Q: The target is a DUF3802 domain-containing protein from Oceanospirillales, possibly just one domain of it.

Target sequence: MNNSSIADVIEIICELSKILDDVYWEANSCEEKDRVYNLASILNAEFIELSKVSVQDHHFNYEVISVSQEALKQALTLFQQQVPKQVRRQTTLSRLNATLHQLIVALTT

Starting minibinder: PTYTPEQIVEIAKLYYEAYARARDDDDEAIEQLEAAIERQFGSVSPSELFRLLLDNPSAYRELRAA

Backbone model:
Amino acid sequence: MNNSSIADVIEIICELSKILDDVYWEANSCEEKDRVYNLASILNAEFIELSKVSVQDHHFNYEVISVSQEALKQALTLFQQQVPKQVRRQTTLSRLNATLHQLIVALTT
Amino acid sequence: PTYTPEQIVEIAKLYYEAYARARDDDDEAIEQLEAAIERQFGSVSPSELFRLLLDNPSAYRELRAA
Repeated sequence: MNNSSIADVIEIICELSKILDDVYWEANSCEEKDRVYNLASILNAEFIELSKVSVQDHHFNYEVISVSQEALKQALTLFQQQVPKQVRRQTTLSRLNATLHQLIVALTT
Repeated sequence: PTYTPEQIVEIAKLYYEAYARARDDDDEAIEQLEAAIERQFGSVSPSELFRLLLDNPSAYRELRAA
């Protein structure tokens, strides 16, 4: 499986967005909350564009629509480095890290 | 239900307070805050409210200014 399809990426973005919905309220600082909000906003914009794609086309390879691919990859990578700080291994944190990695990989063919 | 930007901000402040009290393991206070939210604004989960904030950037900016 060398490339992610639009269908695969829609699922990954949906999962990541659900995780971010929960993480927002558990974040301790205004800066952490803002980082979650900002990433969730970028993903929401991309999801809206993906929802306009015909289901018949969901098997095609994914390409980022709402922003440049480099901008989305940078936002994900920066978020990955900043948000999971001193929290011990929680199921939610594990899901967050795994799902972030999945999306970053999808952007690199 | 549909909420105005002002209602979204008001509900978000109540959830900020509820999560602050959760840090103190005050389950009764959390239940009272959740019940108050439901009585005044209807059923709205923290996840649904975050989605509303994403859809209403002006409400988010107002919340963060406070």

A: All structures and binding changes here come from computer predictions, not measurements.

Q: The binder's Arg51, in helix 3, forms a salt bridge with the target's Asp21. Would it bind better or worse after R51Q?

A: Better, by prediction, so the swap stays. Gln51 hydrogen-bonds to the target's Asn44. The binder's Ser47 now hydrogen-bonds to Asp21, while its Phe50 and Leu54 reach the target's Trp25 and Asn44, respectively. The shorter, neutral side chain may let helix 3 settle more closely.

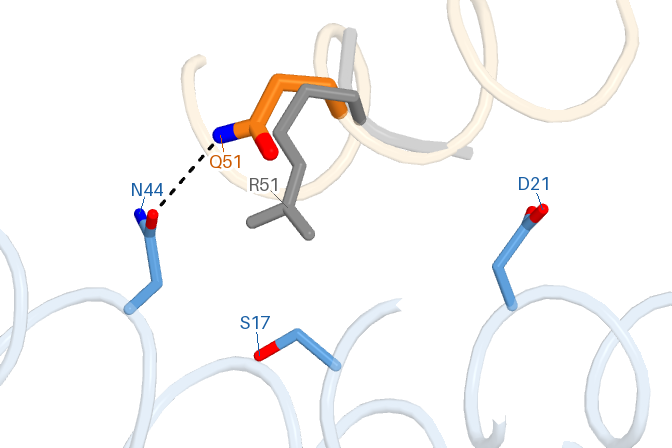
R51Q beside the target's Ser17, Asp21 and Asn44, with the old side chain gray, the new one orange and target residues blue. These views use one predicted model apiece and draw its polar contacts as dashes; the text counts only contacts that most of the models share.

Q: In helix 1, the binder's Tyr16 hydrogen-bonds to the target's Tyr24 and rests against Tyr24, Trp25 and Lys33. Its Glu28 has no stable contact. Would Y16E/E28T be worth keeping?

A: Yes, predicted binding improves, and both swaps carry forward. Glu16 keeps the hydrogen bond and the packing on Trp25 and Lys33, whose positive charge may suit it. Thr28 makes no lasting contact. The binder gains a salt bridge from Asp27 to the target's Arg88 and loses one from Arg64 to the target's Asp34. Neither swap can be credited alone.

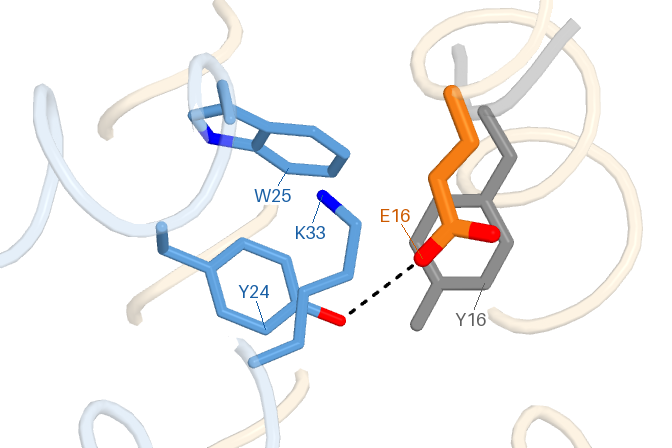
Y16E with the target's Tyr24, Trp25 and Lys33.

Q: The binder's Leu63, in helix 4, only grazes the target's Tyr24. Briefly: L63D and binding?

A: No predicted effect, so Leu63 stays. Asp63 also just grazes Tyr24. The binder's Glu16 loses the target's Tyr24 and Lys33, and its Asp27 loses Arg88, which suggests these contacts are not essential.

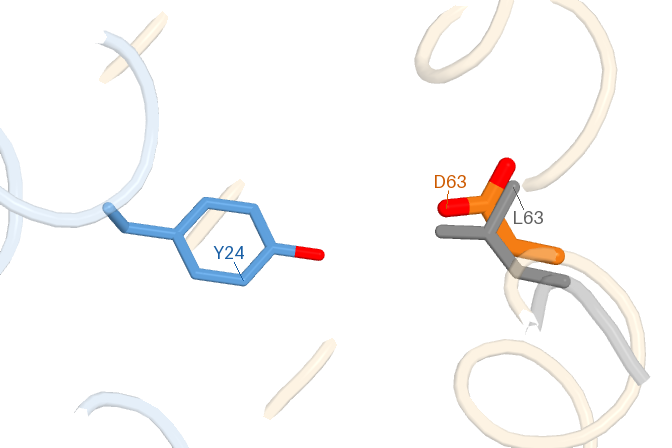
L63D near the target's Tyr24.

Q: Besides Leu63 brushing the target's Tyr24, the binder's loop residue Ala22 brushes the target's Arg88. Does A22S/L63Q hurt binding?

A: Yes, it is predicted to hurt, and is dropped. Gln63 hydrogen-bonds to Tyr24, and the binder's Glu16 forms a salt bridge with the target's Lys33. But Ser22 has no steady contact, the binder's Asp27 loses Arg88, and its Leu53 leaves Tyr24. The added polar bonds apparently don't compensate.

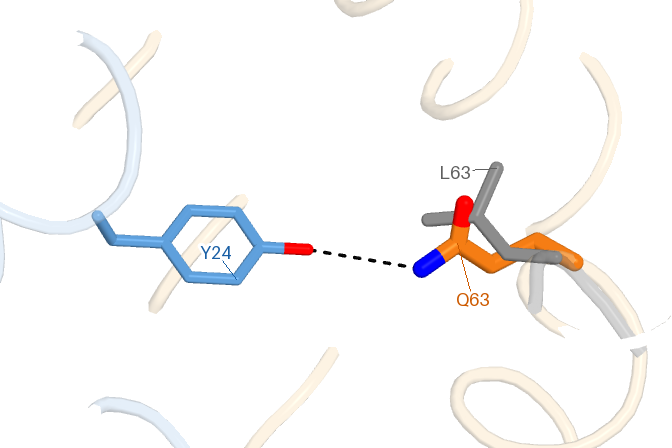
L63Q with the target's Tyr24.

Q: The binder's Leu54 lies against the target's Tyr37, Ala40, Ser41 and Asn44. Its Tyr60, in helix 4, packs on Tyr24 and Tyr37 and hydrogen-bonds to Asp34. After L54Q/Y60F, does it bind more or less avidly?

A: Less avidly, the prediction suggests, so neither is kept. Gln54 retains only Tyr37 and Ala40. Phe60 still packs but lacks the hydroxyl that bonded to Asp34. Either loss could be responsible.

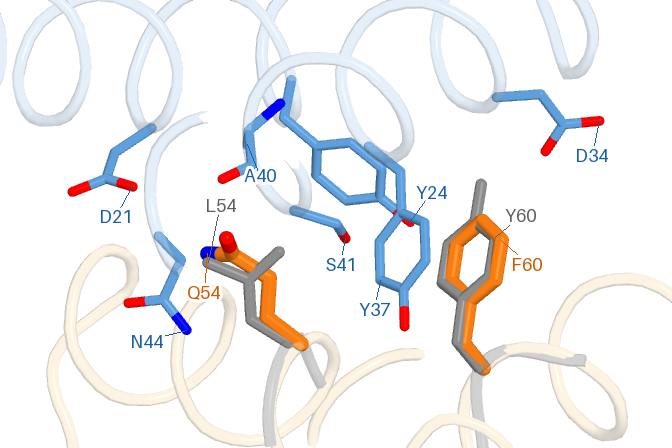
L54Q/Y60F among the target's Asp21, Tyr24, Asp34, Tyr37, Ala40, Ser41 and Asn44.

Q: Near those two positions, the binder's Phe50 covers the target's Asp21, Tyr24, Tyr37 and Ala40. Its Leu53 packs on Tyr24, with a backbone hydrogen bond to Tyr37. Better or worse after F50L/L53M/L54F/Y60F?

A: Far worse, as modelled, and all are discarded. Leu50 loses Tyr37 and Ala40, Phe60 loses the Asp34 bond, and the binder's Glu16 loses its bond to Tyr24. Met53 adds the target's Trp25, and Phe54 keeps leucine's partners. Shrinking the central ring at 50 is a plausible cause, though it isn't isolated.

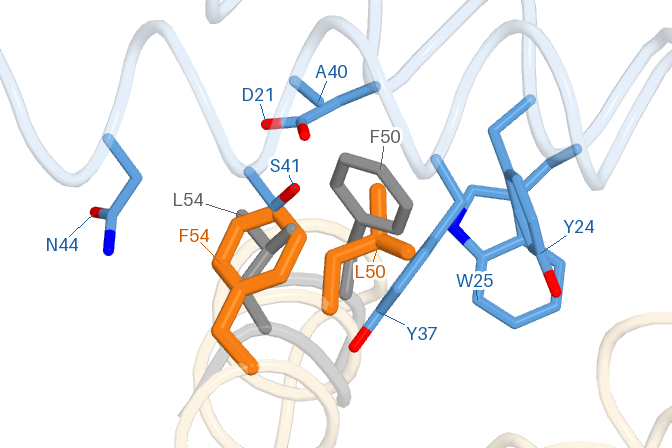
L54F and F50L with the target's Asp21, Tyr24, Trp25, Tyr37, Ala40, Ser41 and Asn44.

Q: The binder's Leu49 sits against the target's Trp25, a helical turn from Leu53 on Tyr24. Would L49M/L53F be worth adopting?

A: No, predicted binding declines sharply. Met49 stays on Trp25, and Phe53 spreads over the target's Tyr24, Trp25 and Tyr37, but the binder's Glu16 loses Tyr24 and Lys33. The extra bulk may crowd an already filled interface.

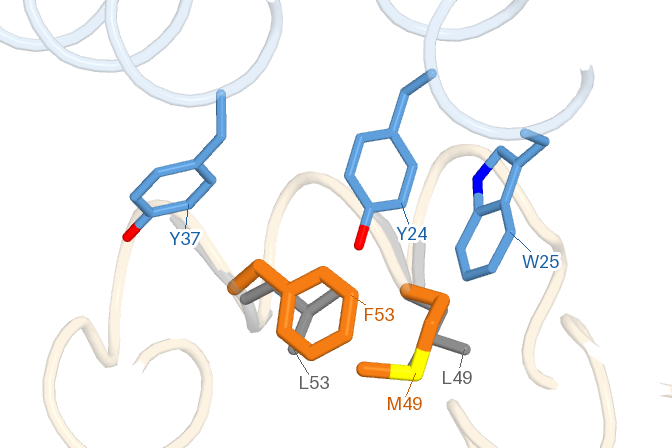
L53F and L49M against the target's Tyr24, Trp25 and Tyr37.

Q: The binder's loop residue Asp26 lightly touches the target's Arg88, while its Tyr60 engages Tyr24, Asp34 and Tyr37. What about D26Y/Y60Q and binding?

A: It is predicted to impair binding severely, and is set aside. No reliable bound arrangement emerges, so new contacts can't be described. Losing either the ring at 60 or the negative charge near Arg88 could matter.

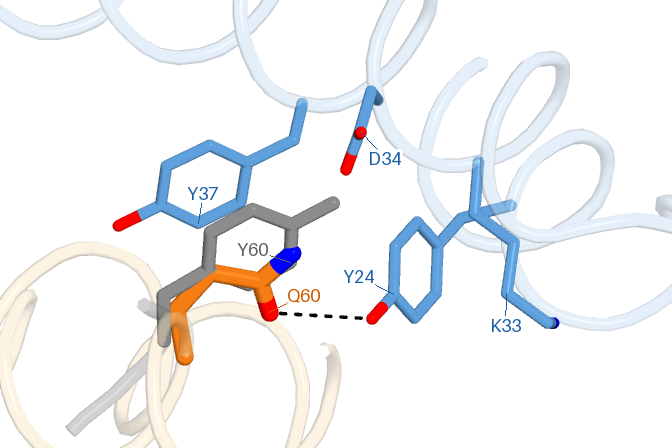
Y60Q with the target's Tyr24, Lys33, Asp34 and Tyr37.

Q: The binder's Glu16 meets the target's Tyr24, Trp25 and Lys33, and its Leu54 spans Tyr37, Ala40, Ser41 and Asn44. Does E16Y/L54R hurt?

A: Yes, computed binding suffers, so both are dropped. Tyr16 recovers its original contacts, and Arg54 forms a salt bridge with the target's Asp21, alongside small gains elsewhere. However, both position 54 and the binder's Gln51 lose Asn44. As with Arg51, reaching Asp21 with arginine may cost a closer fit, though reverting position 16 could also contribute.

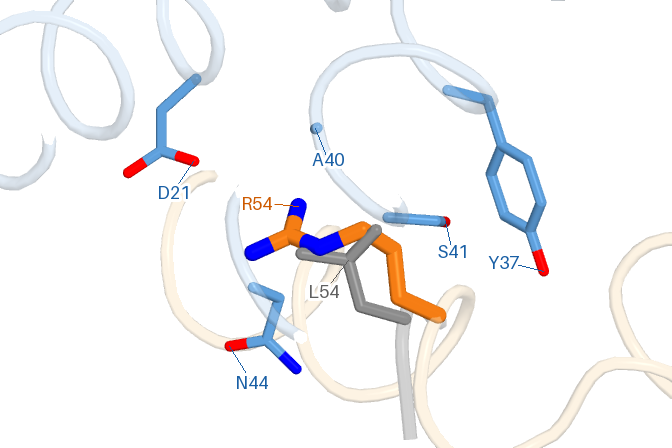
L54R with the target's Asp21, Tyr37, Ala40, Ser41 and Asn44.

Q: In the binder's loop, Arg23 makes a backbone hydrogen bond to the target's Arg88, which Asp24 skims. Its Pro1 and Glu62 have no stable contacts. More or less avid after P1S/R23G/D24P/E62L?

A: More avid, in the prediction, making this the best design so far. Gly23 keeps the backbone bond, and Pro24 adds one to the target's Arg89. Ser1 and Leu62 remain off the interface. Removing a positive charge near these arginines may help, as may reshaping the loop with glycine and proline, but the effects aren't separated.

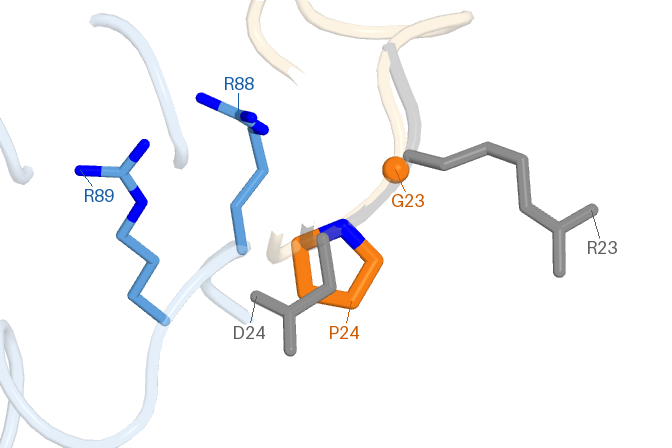
R23G and D24P beside the target's Arg88 and Arg89.

Q: The binder's Pro5, in helix 1, has no steady target contact. Better or worse after P5N?

A: Neither; predicted binding is similar, and Pro5 stays. Asn5 doesn't engage the target either, which probably explains it.

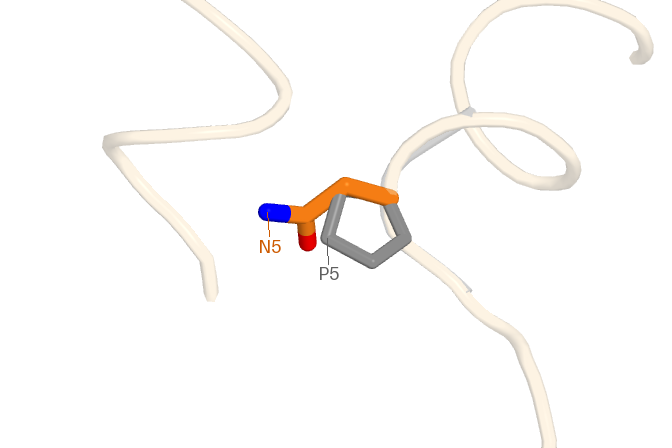
P5N, with no target residue close enough to draw.

Q: The binder's Tyr19, in helix 1, rests on the target's Trp25, Glu26 and Arg88. Would Y19K be worth keeping?

A: No, modelled binding falls steeply. Lys19 retains only Trp25. The binder's Gly23 and Asp27 lose Arg88, and its Pro46 stops packing on Trp25. The tyrosine ring probably supports both patches, while lysine is narrower and may repel Arg88.

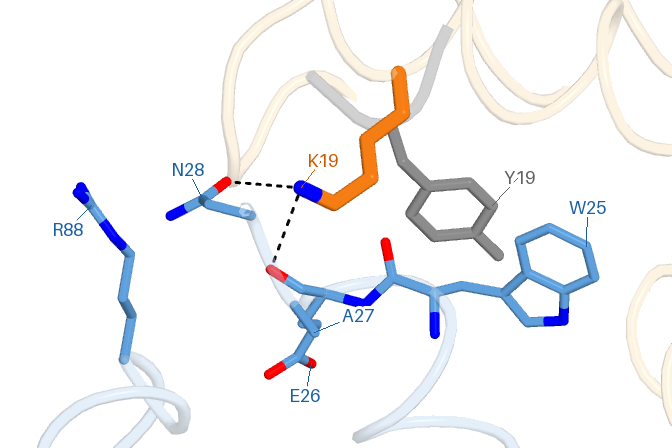
Y19K with the target's Trp25, Glu26, Ala27, Asn28 and Arg88.

Q: The binder's Asp27, in helix 2, now forms salt bridges with the target's Arg88 and Arg89. Its Asp55 grazes the target's Asn44, and Ser1 and Ser58 have no regular partner. In short: S1P/D27K/D55E/S58E and binding?

A: Impairs it, by prediction, so none is kept. No new side chain holds a contact. The binder's Gly23 also loses Arg88, its Tyr19 loses Glu26, and its Leu54 loses Asn44. Charge reversal facing the arginines is the likeliest cause, though not an isolated one.

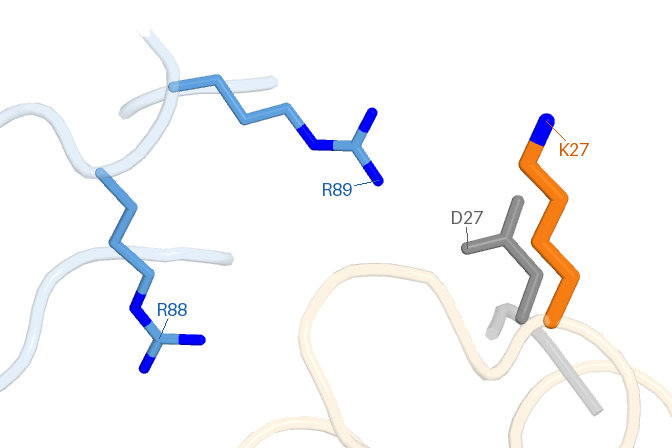
D27K with the target's Arg88 and Arg89.

Q: The binder's Leu49 packs against the target's Trp25, and its Leu63 skims Tyr24. Does L49F/L63Y hurt?

A: Yes, predicted binding drops greatly, and both leucines stay. Phe49 still meets Trp25, while Tyr63 only brushes Tyr24 and Trp25. Helices 3 and 4 gain some contacts, but the binder's Glu16 loses all its partners. The larger rings may push helix 1 aside.

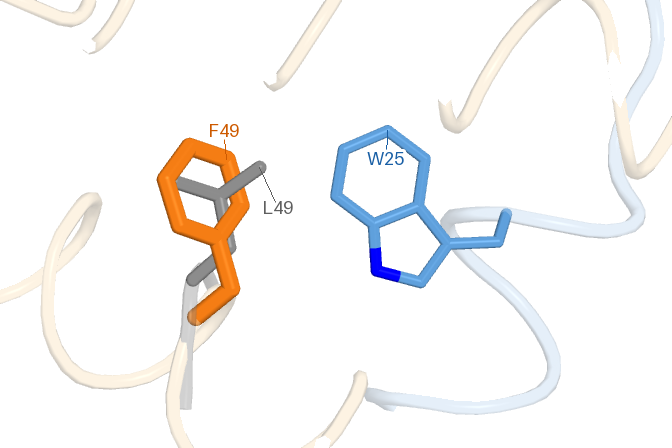
L49F against the target's Trp25.

Q: The binder's Leu33, in helix 2, and Ser45, in a loop, have no steady target contacts. More or less avid after L33A/S45T?

A: More avid, the prediction indicates, and this becomes the best design so far. Ala33 and Thr45 also stay off the interface, so the contacts don't explain the gain.

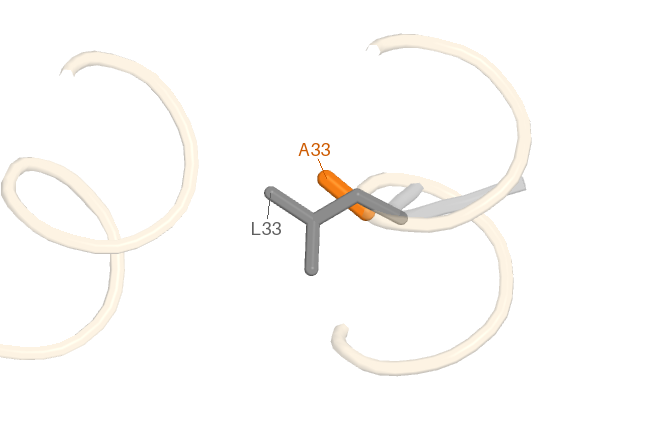
L33A, with no target residue within drawing range.

Q: The binder's Asp26 just reaches the target's Arg88. Better or worse after D26E?

A: Worse, as computed, so Asp26 remains. Glu26 holds no contact, and the binder's Ala22, Gly23 and Asp27 all lose Arg88. Since the charge is unchanged, aspartate's shorter side chain probably helps shape the loop.

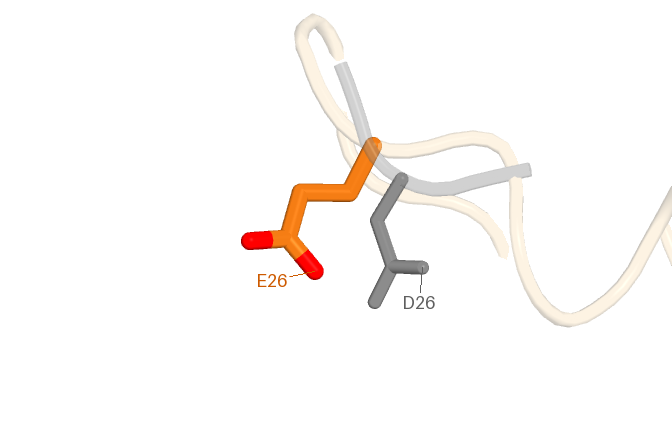
D26E, with no target residue near enough to show.

Q: The binder's Ala12, in helix 1, grazes the target's Trp25, and its Gly23 backbone bonds to Arg88. Would A12M/G23D be worth adopting?

A: No, predicted binding declines. Asp23 keeps the backbone bond, and Met12 packs on the target's Tyr24 and Trp25. But the binder's Phe50 loses Trp25 and its Leu53 loses Tyr24, so methionine may be displacing them. Losing glycine's flexibility could also matter.

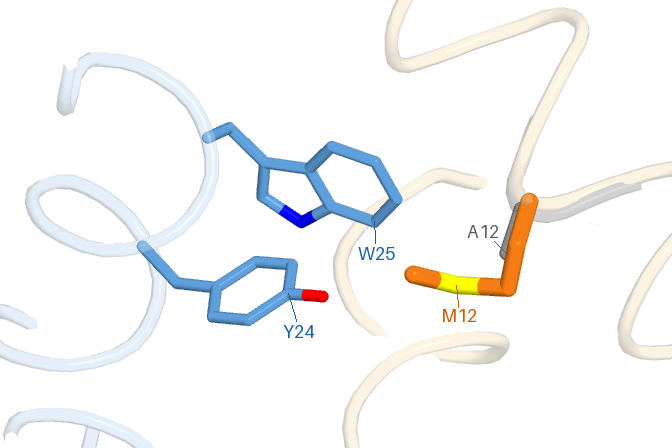
A12M with the target's Tyr24 and Trp25.

Q: The binder's terminal Ser1 has no stable target contact. Briefly: S1P and binding?

A: No predicted effect, and Ser1 stays. Pro1 makes no contact either, suggesting that P1S contributed little earlier.

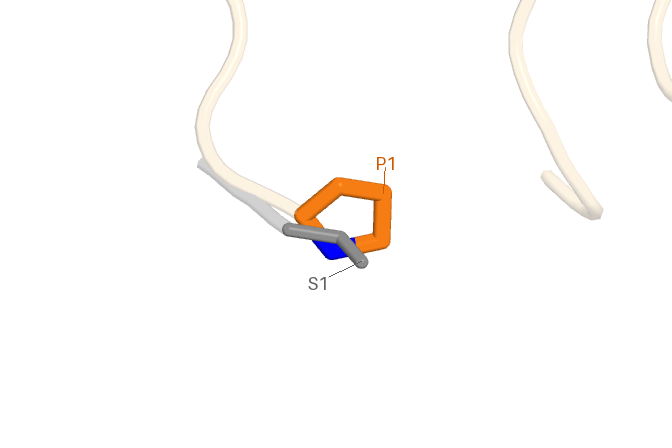
S1P, with no target residue close enough to draw.

Q: Which design is best overall?

A: The one carrying P1S/Y16E/R23G/D24P/E28T/L33A/S45T/R51Q/E62L. Its modelled interface is confident, and it is predicted to bind far better than the starting design.

Final sequence: STYTPEQIVEIAKLYEEAYARAGPDDDTAIEQAEAAIERQFGSVTPSELFQLLLDNPSAYRLLRAA

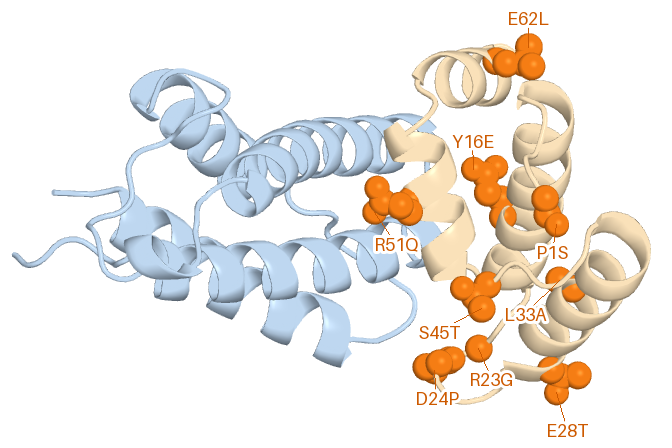
The whole final complex, with the target pale blue, the binder pale orange and side chains that differ from the start as orange spheres.

Q: What does this target want from a binder?

A: The predictions favor close hydrophobic packing around the target's Tyr24, Trp25 and Tyr37. The binder supplies rings at Tyr15, Tyr19, Phe50 and Tyr60, with Pro46 and medium-sized leucines at 49, 53 and 54.

Around that core, they favor polar partners: the binder's Glu16 for the target's Tyr24, Ser47 for Asp21, Gln51 for Asn44, and the Tyr60 hydroxyl for Asp34. The target's Arg88 and Arg89 appear to suit backbone bonds from the binder's Gly23 and Pro24, salt bridges from Asp27, and a short Asp26 alongside.

The predictions disfavor lysine at binder position 19, glutamate at 26 and arginine at 51. Less certainly, because the swaps came in groups, they argue against a positive charge at 27, polar residues at 54, giving up Phe50 or Tyr60, and extra bulk at 12, 49 or 53.